This page concerns a putative pre-16S rRNA nuclease from Actinomycetes; the sequence shown may be one domain of it.

Target sequence: MNKGRKLGLDFGSTRIGVAICDPDGILATPFSTLPSGPGLLDEISSICKSEEIVAIVVGLPRSLSGEISHAANLVNDFKAQLTAHLPDLPILTFDERFTTTLANQALRASGRSAKEGRAVIDQIAAVNILQSYLDANG

Starting binder: SEEEERERIRRSLIDFGREMRRPFEGLFRELEERYREAEAEEDKELIRRDREILKAVMEERFARFRRATQ

The predicted pose of the binder on its target:
Amino acid sequence: MNKGRKLGLDFGSTRIGVAICDPDGILATPFSTLPSGPGLLDEISSICKSEEIVAIVVGLPRSLSGEISHAANLVNDFKAQLTAHLPDLPILTFDERFTTTLANQALRASGRSAKEGRAVIDQIAAVNILQSYLDANG
Amino acid sequence: SEEEERERIRRSLIDFGREMRRPFEGLFRELEERYREAEAEEDKELIRRDREILKAVMEERFARFRRATQ
Repeated sequence: MNKGRKLGLDFGSTRIGVAICDPDGILATPFSTLPSGPGLLDEISSICKSEEIVAIVVGLPRSLSGEISHAANLVNDFKAQLTAHLPDLPILTFDERFTTTLANQALRASGRSAKEGRAVIDQIAAVNILQSYLDANG
Repeated sequence: SEEEERERIRRSLIDFGREMRRPFEGLFRELEERYREAEAEEDKELIRRDREILKAVMEERFARFRRATQ
């Protein structure tokens, strides 16, 4: 929708995967992994300022049954915190069920892990969320 | 000329693709380093799986980009 760089977030209780796109909204690329905890919202705000972000896209997990999961509730709470912290910046969700590539399917099958060595996967999850948003809204 | 314009556009797209690959290449190096450091076979297998996922994402991503350069 808006032209400019967008940030994609894969929210988790331990870590947040972060992806960014080019100013024209063509390609999502890995950006970083942030710890969940005190200072997270300030760090996201700092990134948004320095990279001139025009919108944030947060992945919204859904259960296989379509019911609102505990994870989805945590994401909705996080979105509310982001909105309060960054009132002039659009904060959007993207339903992760609409990420349909083979790579996305393999990522979903692998699950999430609290293991420190999975920070790369968190960033790739964020890339898939942001790229799917760009493809659907481009 | 139109031929010169097409070549300039093609080079610009190739340069863009190279720049966009760099963050993914950084993640490959990180996974390779973690693989060398891992002691448990379970952890090595997880890293191999993560590397396969990263490779698949890159290939899918840049396939669409190759289409744009034709």

Every structure and every binding outcome here is a computer prediction; none has been measured.

## Round 1: positions 16, 50 and 60

Looking at Phe16Ile + Asp50Glu + Glu60Gln, the predicted binding verdict is strongly unfavorable, so the starting design remains the running best. There, Phe16 on helix 1 packs on the target's Asp22, Ile26 and Leu27. On helix 2, Asp50 forms a salt bridge with target Arg118 and packs on Ile121, and Glu60 hydrogen-bonds to Thr101. The variant has no reliable modelled pose, so its new contacts can't be read. Losing the aromatic ring at 16 may contribute, but the three substitutions can't be separated.

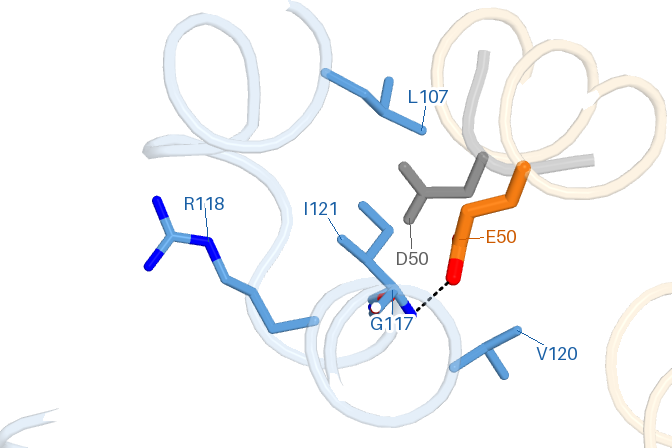
Asp50Glu on the binder near target Arg118 and Ile121, with the old side chain gray, the new one orange and target residues blue. The close-ups each come from a single predicted structure, whose polar contacts are dashed; only those that persist from model to model count as bonds in the text.

## Round 2: positions 46 and 56

The Leu46Ile + Ala56Ser variant looks like neither a better nor a worse binder than the running best, by prediction, and is not carried forward. Both substitutions are on helix 2. Ile46 packs on target Arg118 just as Leu46 does. Ala56 only grazes Ala103, and Ser56 makes no lasting contact. Some packing by Arg34, Ile53 and Val57 disappears too. The similar size and polarity of Leu and Ile probably help explain the small effect.

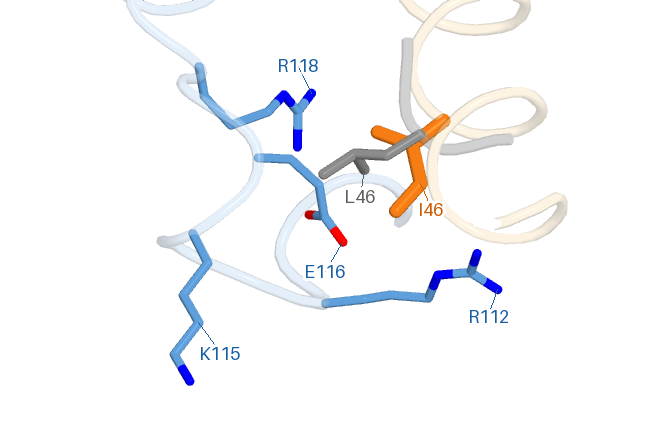
Leu46Ile on the binder, with target Lys115, Glu116 and Arg118 among the residues drawn.

## Round 3: positions 16 and 50

Phe16Leu + Asp50Met yields a binder that, compared to the running best, is predicted to grip the target far less firmly. The running best stays. Phe16 had covered target Asp22, Ile26 and Leu27, while Asp50 had paired with Arg118. Again the model gives no dependable placement from which to read replacements. Met carries no charge to pair with Arg118, a likely handicap, but the change at 16 may matter as much.

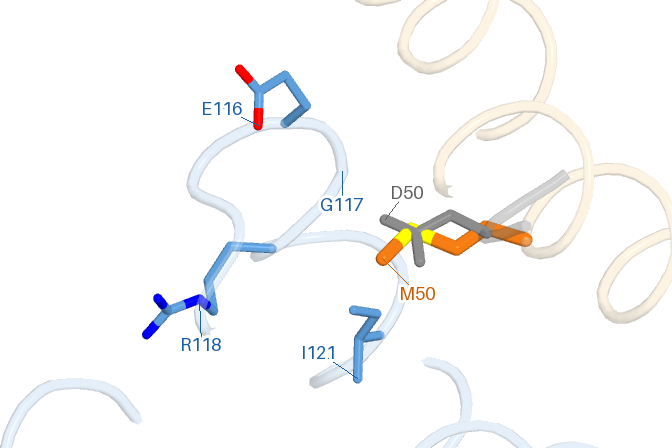
Asp50Met on the binder, with target Gly117, Arg118 and Ile121 among the residues drawn.

## Round 4: positions 20, 34 and 50

With Met20Glu + Arg34Ala + Asp50Glu in place, the binder is predicted to underperform the running best by a wide margin, and is dropped. On helix 1, Met20 packs on target Leu27 and Thr29; Glu20 keeps only Thr29. Arg34 packs on Gly117, whereas Ala34 just grazes Arg118. Glu50 preserves both the salt bridge to Arg118 and the packing on Ile121, so a broken charge pair is not the explanation. The pose also shifts, and Phe24 loses Thr29 and Ile124. A charged Glu facing nonpolar Leu27 is one plausible problem.

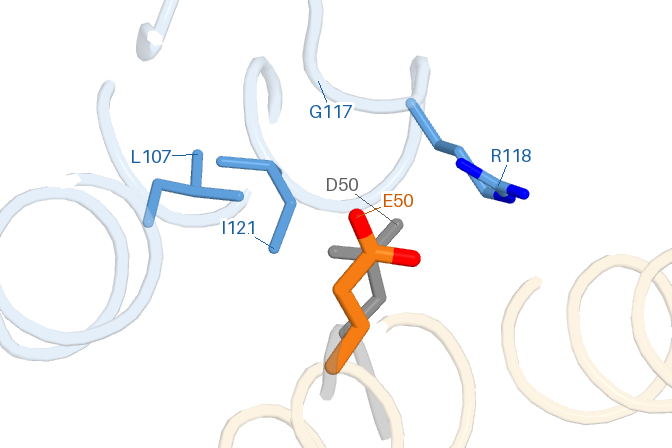
Asp50Glu on the binder, with target Leu107, Arg118 and Ile121 among the residues drawn.

## Round 5: positions 48 and 57

Looked at Arg48Leu + Val57Leu today. Predicted call: enhances binding. This becomes the running best. Position 48, on helix 2, has no steady target contact before or after. Val57 packs on target Ala103 and Ile124; the larger Leu57 packs on Ile124 and Val127. Elsewhere, Arg8 gains a salt bridge with Asp24 and Leu13 packs on Asp22 and Ile26, while Pro23 and Phe24 lose some packing. The extra bulk at 57 may help, though no variant isolates it from Arg48Leu.

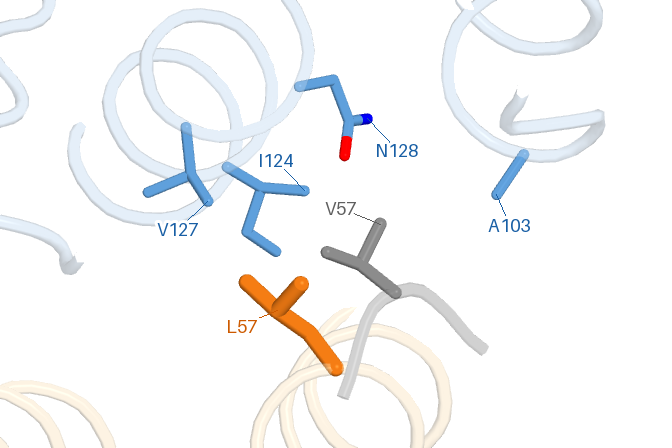
Val57Leu on the binder, with target Ala103, Ile124, Val127 and Asn128 drawn.

## Round 6: positions 9, 50 and 64

Looking at Ile9Lys + Asp50Tyr + Arg64Ser, the predicted binding verdict is unfavorable, and the running best stands. Ile9 brushes target Asp24 and Ile26; Lys9 has no steady contact. Tyr50 trades the Arg118 salt bridge for a hydrogen bond to the backbone of Ala114 and packing on Ala114, Gly117 and Ile121. Arg64, near the end of helix 2, pairs with Asp135 and packs on Leu27 and Gln131; Ser64 does neither. The shifted pose also loses the Arg8–Asp24 salt bridge. The lost charge pairs are a reasonable suspect.

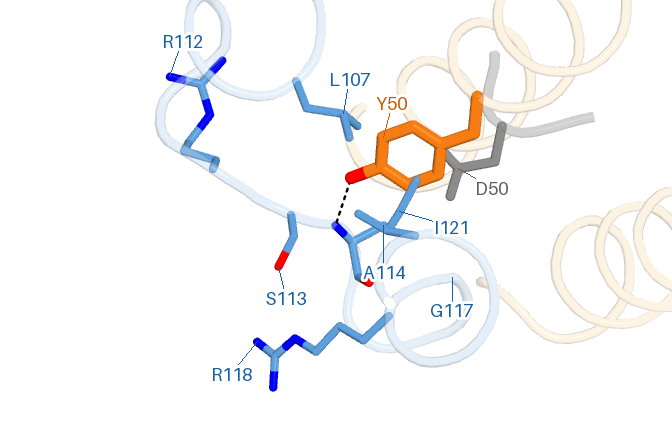
Asp50Tyr on the binder, with target Ala114, Gly117, Arg118 and Ile121 among the residues drawn.

## Round 7: positions 31, 49 and 61

The Leu31His + Arg49Ser + Arg61Tyr variant looks like a worse binder than the running best, by prediction, and is not kept. His31 still packs on target Val120, as Leu31 does. Arg49 has no steady contact, and Ser49 only touches Ser110. The clearest change is on helix 2: Arg61 hydrogen-bonds to the backbone of Ala28 and to Gln131, whereas Tyr61 packs on Leu27 instead. Losing those polar contacts may outweigh the new packing.

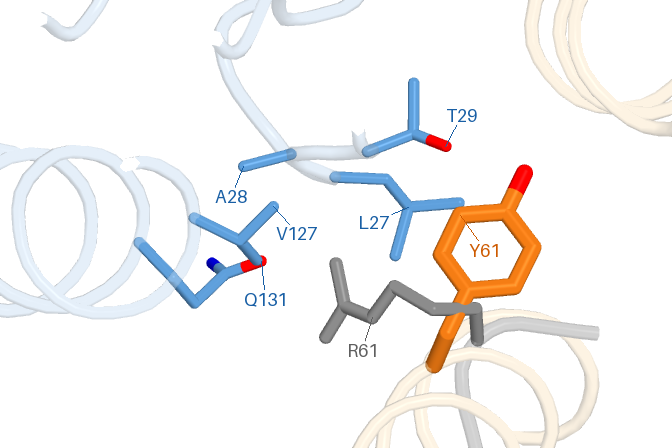
Arg61Tyr on the binder, with target Leu27, Ala28 and Gln131 among the residues drawn.

## Round 8: positions 34, 43 and 65

Arg34Lys + Asp43Thr + Phe65Leu yields a binder that, compared to the running best, is predicted to grip the target more firmly. It becomes the new running best. Arg34 hydrogen-bonds to the backbone of target Gly117, while Lys34 only skims Glu116 and Gly117. Thr43 lightly touches Glu116, where Asp43 had no steady contact. Leu65 packs on Leu27 just as Phe65 did. Glu5 gains a salt bridge with Lys3, but Ile53, Leu54 and Leu57 each lose a packing contact. On balance, the contacts don't explain the improvement.

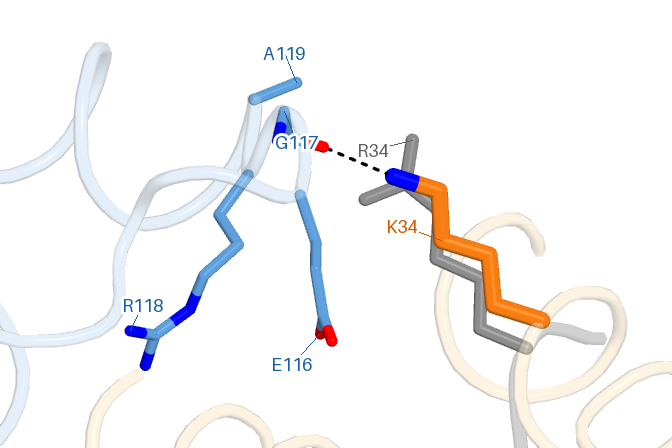
Arg34Lys on the binder, with target Glu116, Gly117, Arg118 and Ala119 drawn.

## Round 9: positions 9 and 13

With Ile9Val + Leu13Ala in place, the binder is predicted to underperform the running best by a wide margin. The running best stays. Both positions are on helix 1. Val9 packs on target Asp24 and Ile26, which Ile9 merely brushed. Leu13 packs on Asp22 and Ile26, but Ala13 barely reaches Ile26. Ser12 even gains a hydrogen bond to Asp24. The small Ala side chain is the likelier weakness, although the pair was not split.

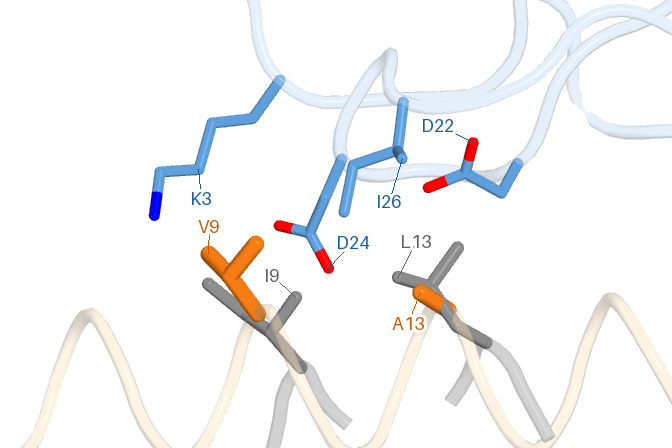
Ile9Val and Leu13Ala on the binder, with target Lys3, Asp22, Asp24 and Ile26 drawn.

## Round 10: positions 9, 24 and 30

Looked at Ile9Asn + Phe24His + Glu30Met today. Predicted call: strongly reduces binding. Nothing is carried forward. In the running best, Phe24 on helix 1 packs on target Pro30, Ile9 grazes Asp24 and Ile26, and Glu30 grazes Ala119. The variant lacks a trustworthy pose, so its own contacts are unknown. His is more polar than Phe and may suit Pro30 less well, but the three substitutions remain entangled.

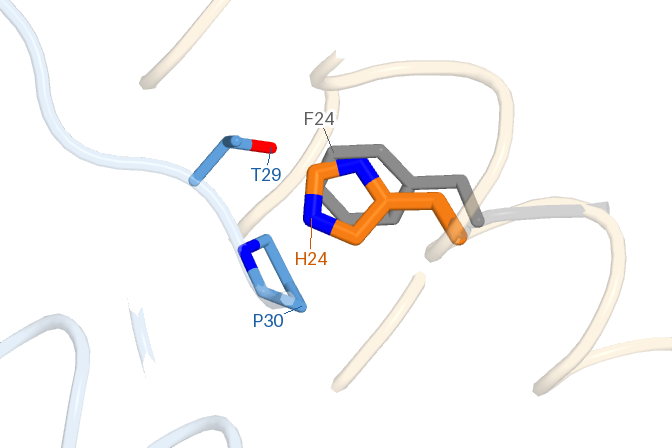
Phe24His on the binder, laid onto the earlier design's pose, with target Thr29 and Pro30 drawn.

## Round 11: positions 20, 53 and 54

Looking at Met20Ser + Ile53Met + Leu54Phe, the predicted binding verdict is unfavorable, and the running best holds. Ser20 gains a hydrogen bond to target Thr29 but gives up Leu27. On helix 2, Met53 adds Ser110 and Ile121 to the Ala106 and Ile124 contacts of Ile53, and Phe54 adds Pro30 to Leu54's Val120. Meanwhile the binder's Leu27 leaves Pro30, and the Glu5–Lys3 salt bridge goes. Small, polar Ser may be a poor stand-in for Met beside Leu27.

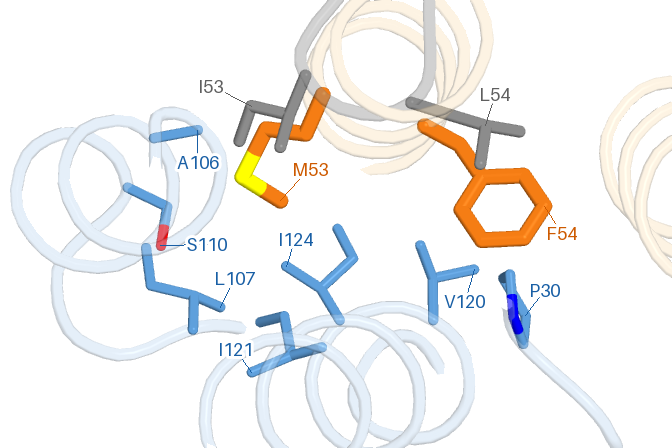
Ile53Met and Leu54Phe on the binder, with target Pro30, Ala106, Val120 and Ile121 among the residues drawn.

## Round 12: positions 50 and 61

The Asp50Thr + Arg61Gln variant looks like neither a better nor a worse binder than the running best, by prediction, and is set aside. Thr50 loses the salt bridge with target Arg118 but packs on Val120 and Ile121. Gln61 keeps both hydrogen bonds, to the backbone of Ala28 and to Gln131, without Arg61's packing on Gln131. Glu19 also loses its salt bridge with Arg5. Gln is polar like Arg, which may be enough at 61.

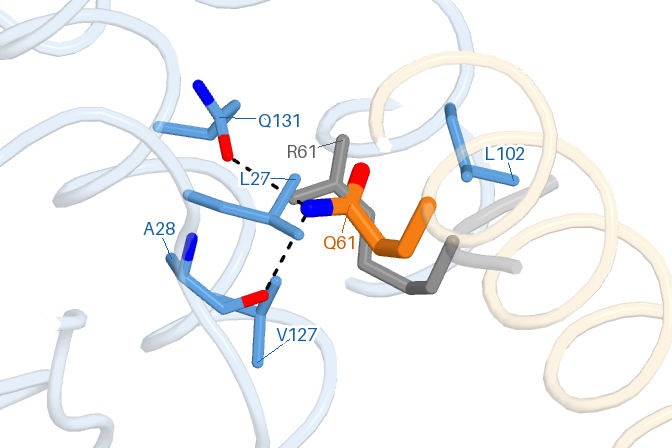
Arg61Gln on the binder, with target Leu27, Ala28 and Gln131 among the residues drawn.

## Round 13: positions 19 and 54

Glu19Leu + Leu54Glu yields a binder that, compared to the running best, is predicted to grip the target far less firmly. The running best stays. Glu19 on helix 1 forms a salt bridge with target Arg5, despite having like-charged Glu51 nearby. Leu54 on helix 2 packs on Val120. No dependable pose emerges for the variant. Putting a charge beside nonpolar Val120 while removing one beside Arg5 is a plausible double penalty.

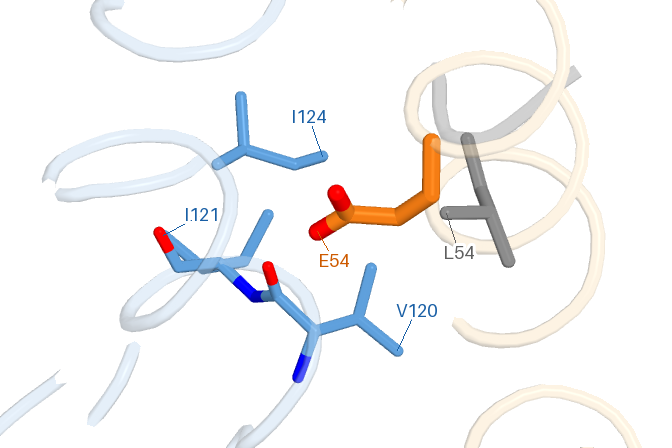
Leu54Glu on the binder, laid onto the earlier design's pose, with target Val120, Ile121 and Ile124 drawn.

## Round 14: positions 8, 30 and 31

With Arg8Tyr + Glu30Tyr + Leu31Phe in place, the binder is predicted to underperform the running best by a wide margin, and is dropped. Arg8 on helix 1 pairs with target Asp24, although Lys3 is close by; Tyr8 only grazes Asp24. Glu30 touches Ala119 lightly, and Tyr30 has no steady contact. Phe31 keeps Leu31's packing on Val120. Asp50 also loses its salt bridge with Arg118. Tyr can't replace Arg's charge, which may be part of the cost.

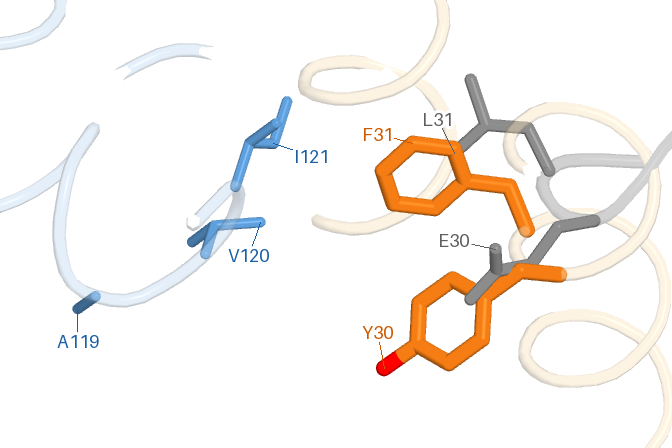
Glu30Tyr and Leu31Phe on the binder, with target Ala119, Val120 and Ile121 drawn.

## Round 15: positions 23 and 61

Looked at Pro23Ala + Arg61Gln today. Predicted call: enhances binding. This is the new running best. Ala23 on helix 1 packs on target Pro30, as Pro23 did. Gln61 again keeps the hydrogen bonds to Gln131 and the backbone of Ala28. Elsewhere, Leu13 gains Leu27, Phe16 gains Ala28 and Glu30 packs on Val120. These additions may account for the gain, but the contacts don't show which substitution brings them.

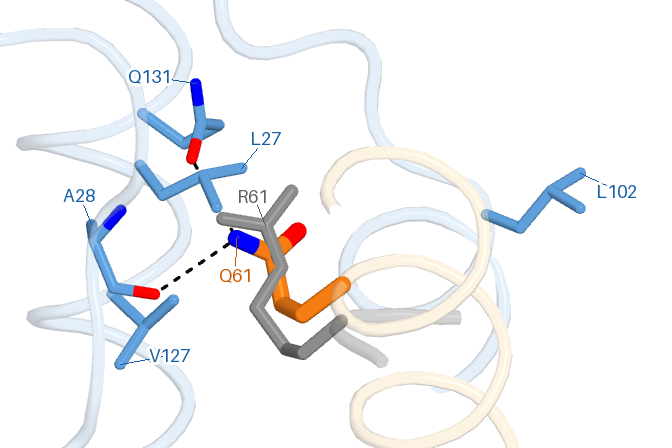
Arg61Gln on the binder, with target Ala28, Leu102, Val127 and Gln131 among the residues drawn.

## Round 16: positions 61 and 65

Looking at Gln61Met + Leu65Phe, the predicted binding verdict is neutral, and the running best is unchanged. Met61 gives up both hydrogen bonds, to target Gln131 and the backbone of Ala28, but packs on Gln131. Phe65, near the end of helix 2, packs on Leu27 just as Leu65 does. Packing by nonpolar Met may offset the lost polar contacts.

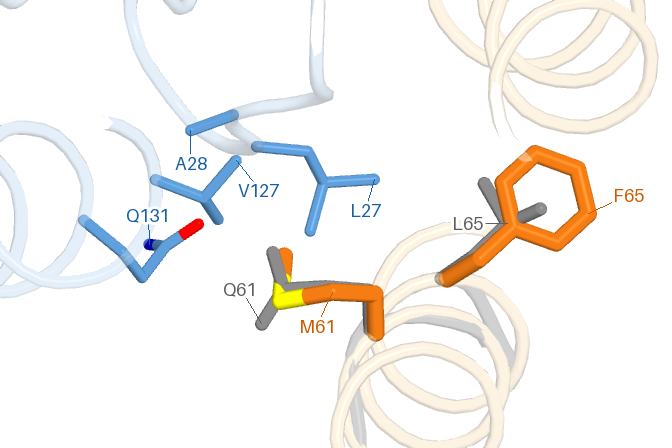
Gln61Met and Leu65Phe on the binder, with target Leu27, Ala28, Val127 and Gln131 drawn.

## Round 17: positions 20, 57 and 64

The Met20Phe + Leu57Met + Arg64Met variant looks like a worse binder than the running best, by prediction, and is not kept. Phe20 holds target Leu27 but loses Thr29. Met57 retains Ile124 and Val127 but loses Ala103. Met64 still packs on Leu27 and Gln131, without Arg64's salt bridge to Asp135. Phe16 also loses Ala28. Removing the charge at 64 is one likely contributor among several.

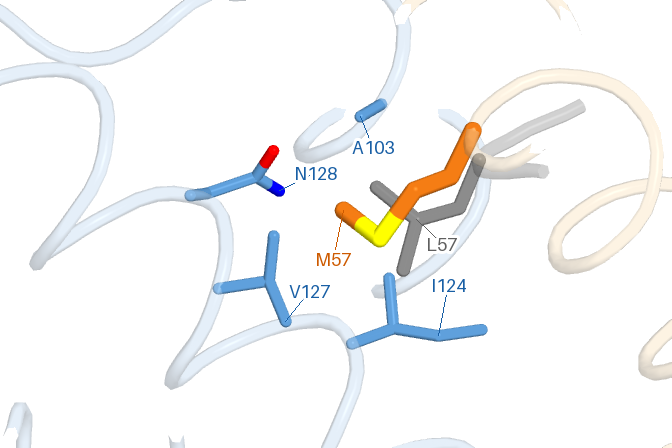
Leu57Met on the binder, with target Ala103, Ile124, Val127 and Asn128 drawn.

## Round 18: positions 50, 54 and 61

Asp50Thr + Leu54Ala + Gln61Leu yields a binder that, compared to the running best, is predicted to grip the target far less firmly. It is not carried forward. Asp50 pairs with target Arg118, Leu54 packs on Val120 and Ile124, and Gln61 hydrogen-bonds to Gln131 and the backbone of Ala28. The variant's pose is too uncertain to show what replaces them. Ala54 is smaller and Leu61 cannot form Gln's side-chain hydrogen bonds, so several weaknesses may add up.

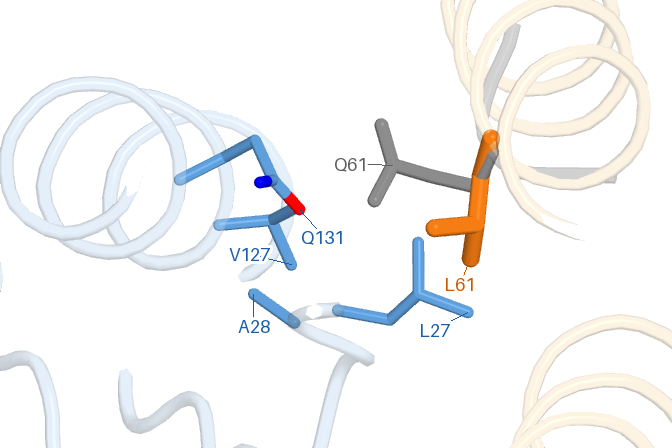
Gln61Leu on the binder, laid onto the earlier design's pose, with target Leu27, Ala28, Val127 and Gln131 drawn.

## The overall best

The design from Round 15 finishes as the overall best, and is predicted to bind far better than the starting design. It carries Pro23Ala, Arg34Lys, Asp43Thr, Arg48Leu, Val57Leu, Arg61Gln and Phe65Leu.

Final binder: SEEEERERIRRSLIDFGREMRRAFEGLFRELEEKYREAEAEETKELILRDREILKALMEEQFARLRRATQ

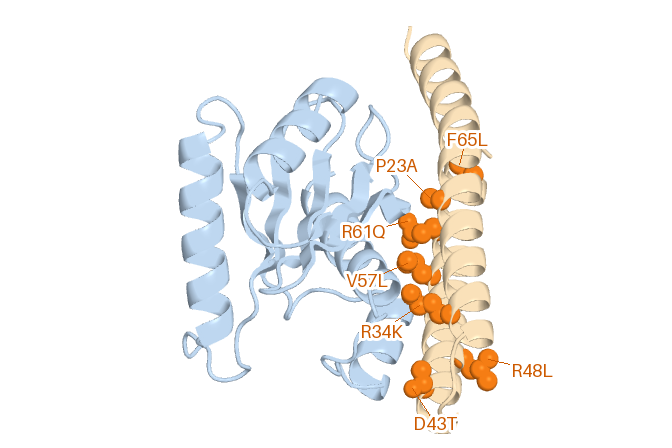
The whole final complex, with the target pale blue, the binder pale orange and the side chains that differ from the start shown as orange spheres.

## What this target wants from a binder

The predictions favor two helices with nonpolar side chains facing the target and charged or polar ones around them. On helix 1, Leu13, Phe16, Met20 and Phe24 cover target Ile26, Leu27, Thr29 and Pro30. Every replacement tried at these four positions sits in a losing variant, always with other substitutions, so keeping the originals is the cautious choice. On helix 2, Leu54 and Leu57 serve Val120, Ile124 and Val127. Glu, Ala and Phe at 54 all appear in losing variants, as does Met at 57.

Charge matters at the edges. Arg8 faces Asp24, Glu19 faces Arg5, Asp50 faces Arg118 and Arg64 faces Asp135. Losing these charges usually accompanies weaker predicted binding, though Thr50 is tolerated once, and Glu50 fails in company even with its salt bridge modelled intact. Position 61 favors Gln, able to hydrogen-bond to Gln131 and the backbone of Ala28. Met is tolerated there, while Tyr and Leu appear only in losing variants. Position 65 accepts Leu or Phe against Leu27.

The things to avoid are charged or small polar side chains beside Leu27 and Val120, trimming Leu13 or Leu54 to Ala, and giving up several edge charges at once. Because substitutions were always made together, these remain leanings, not settled rules.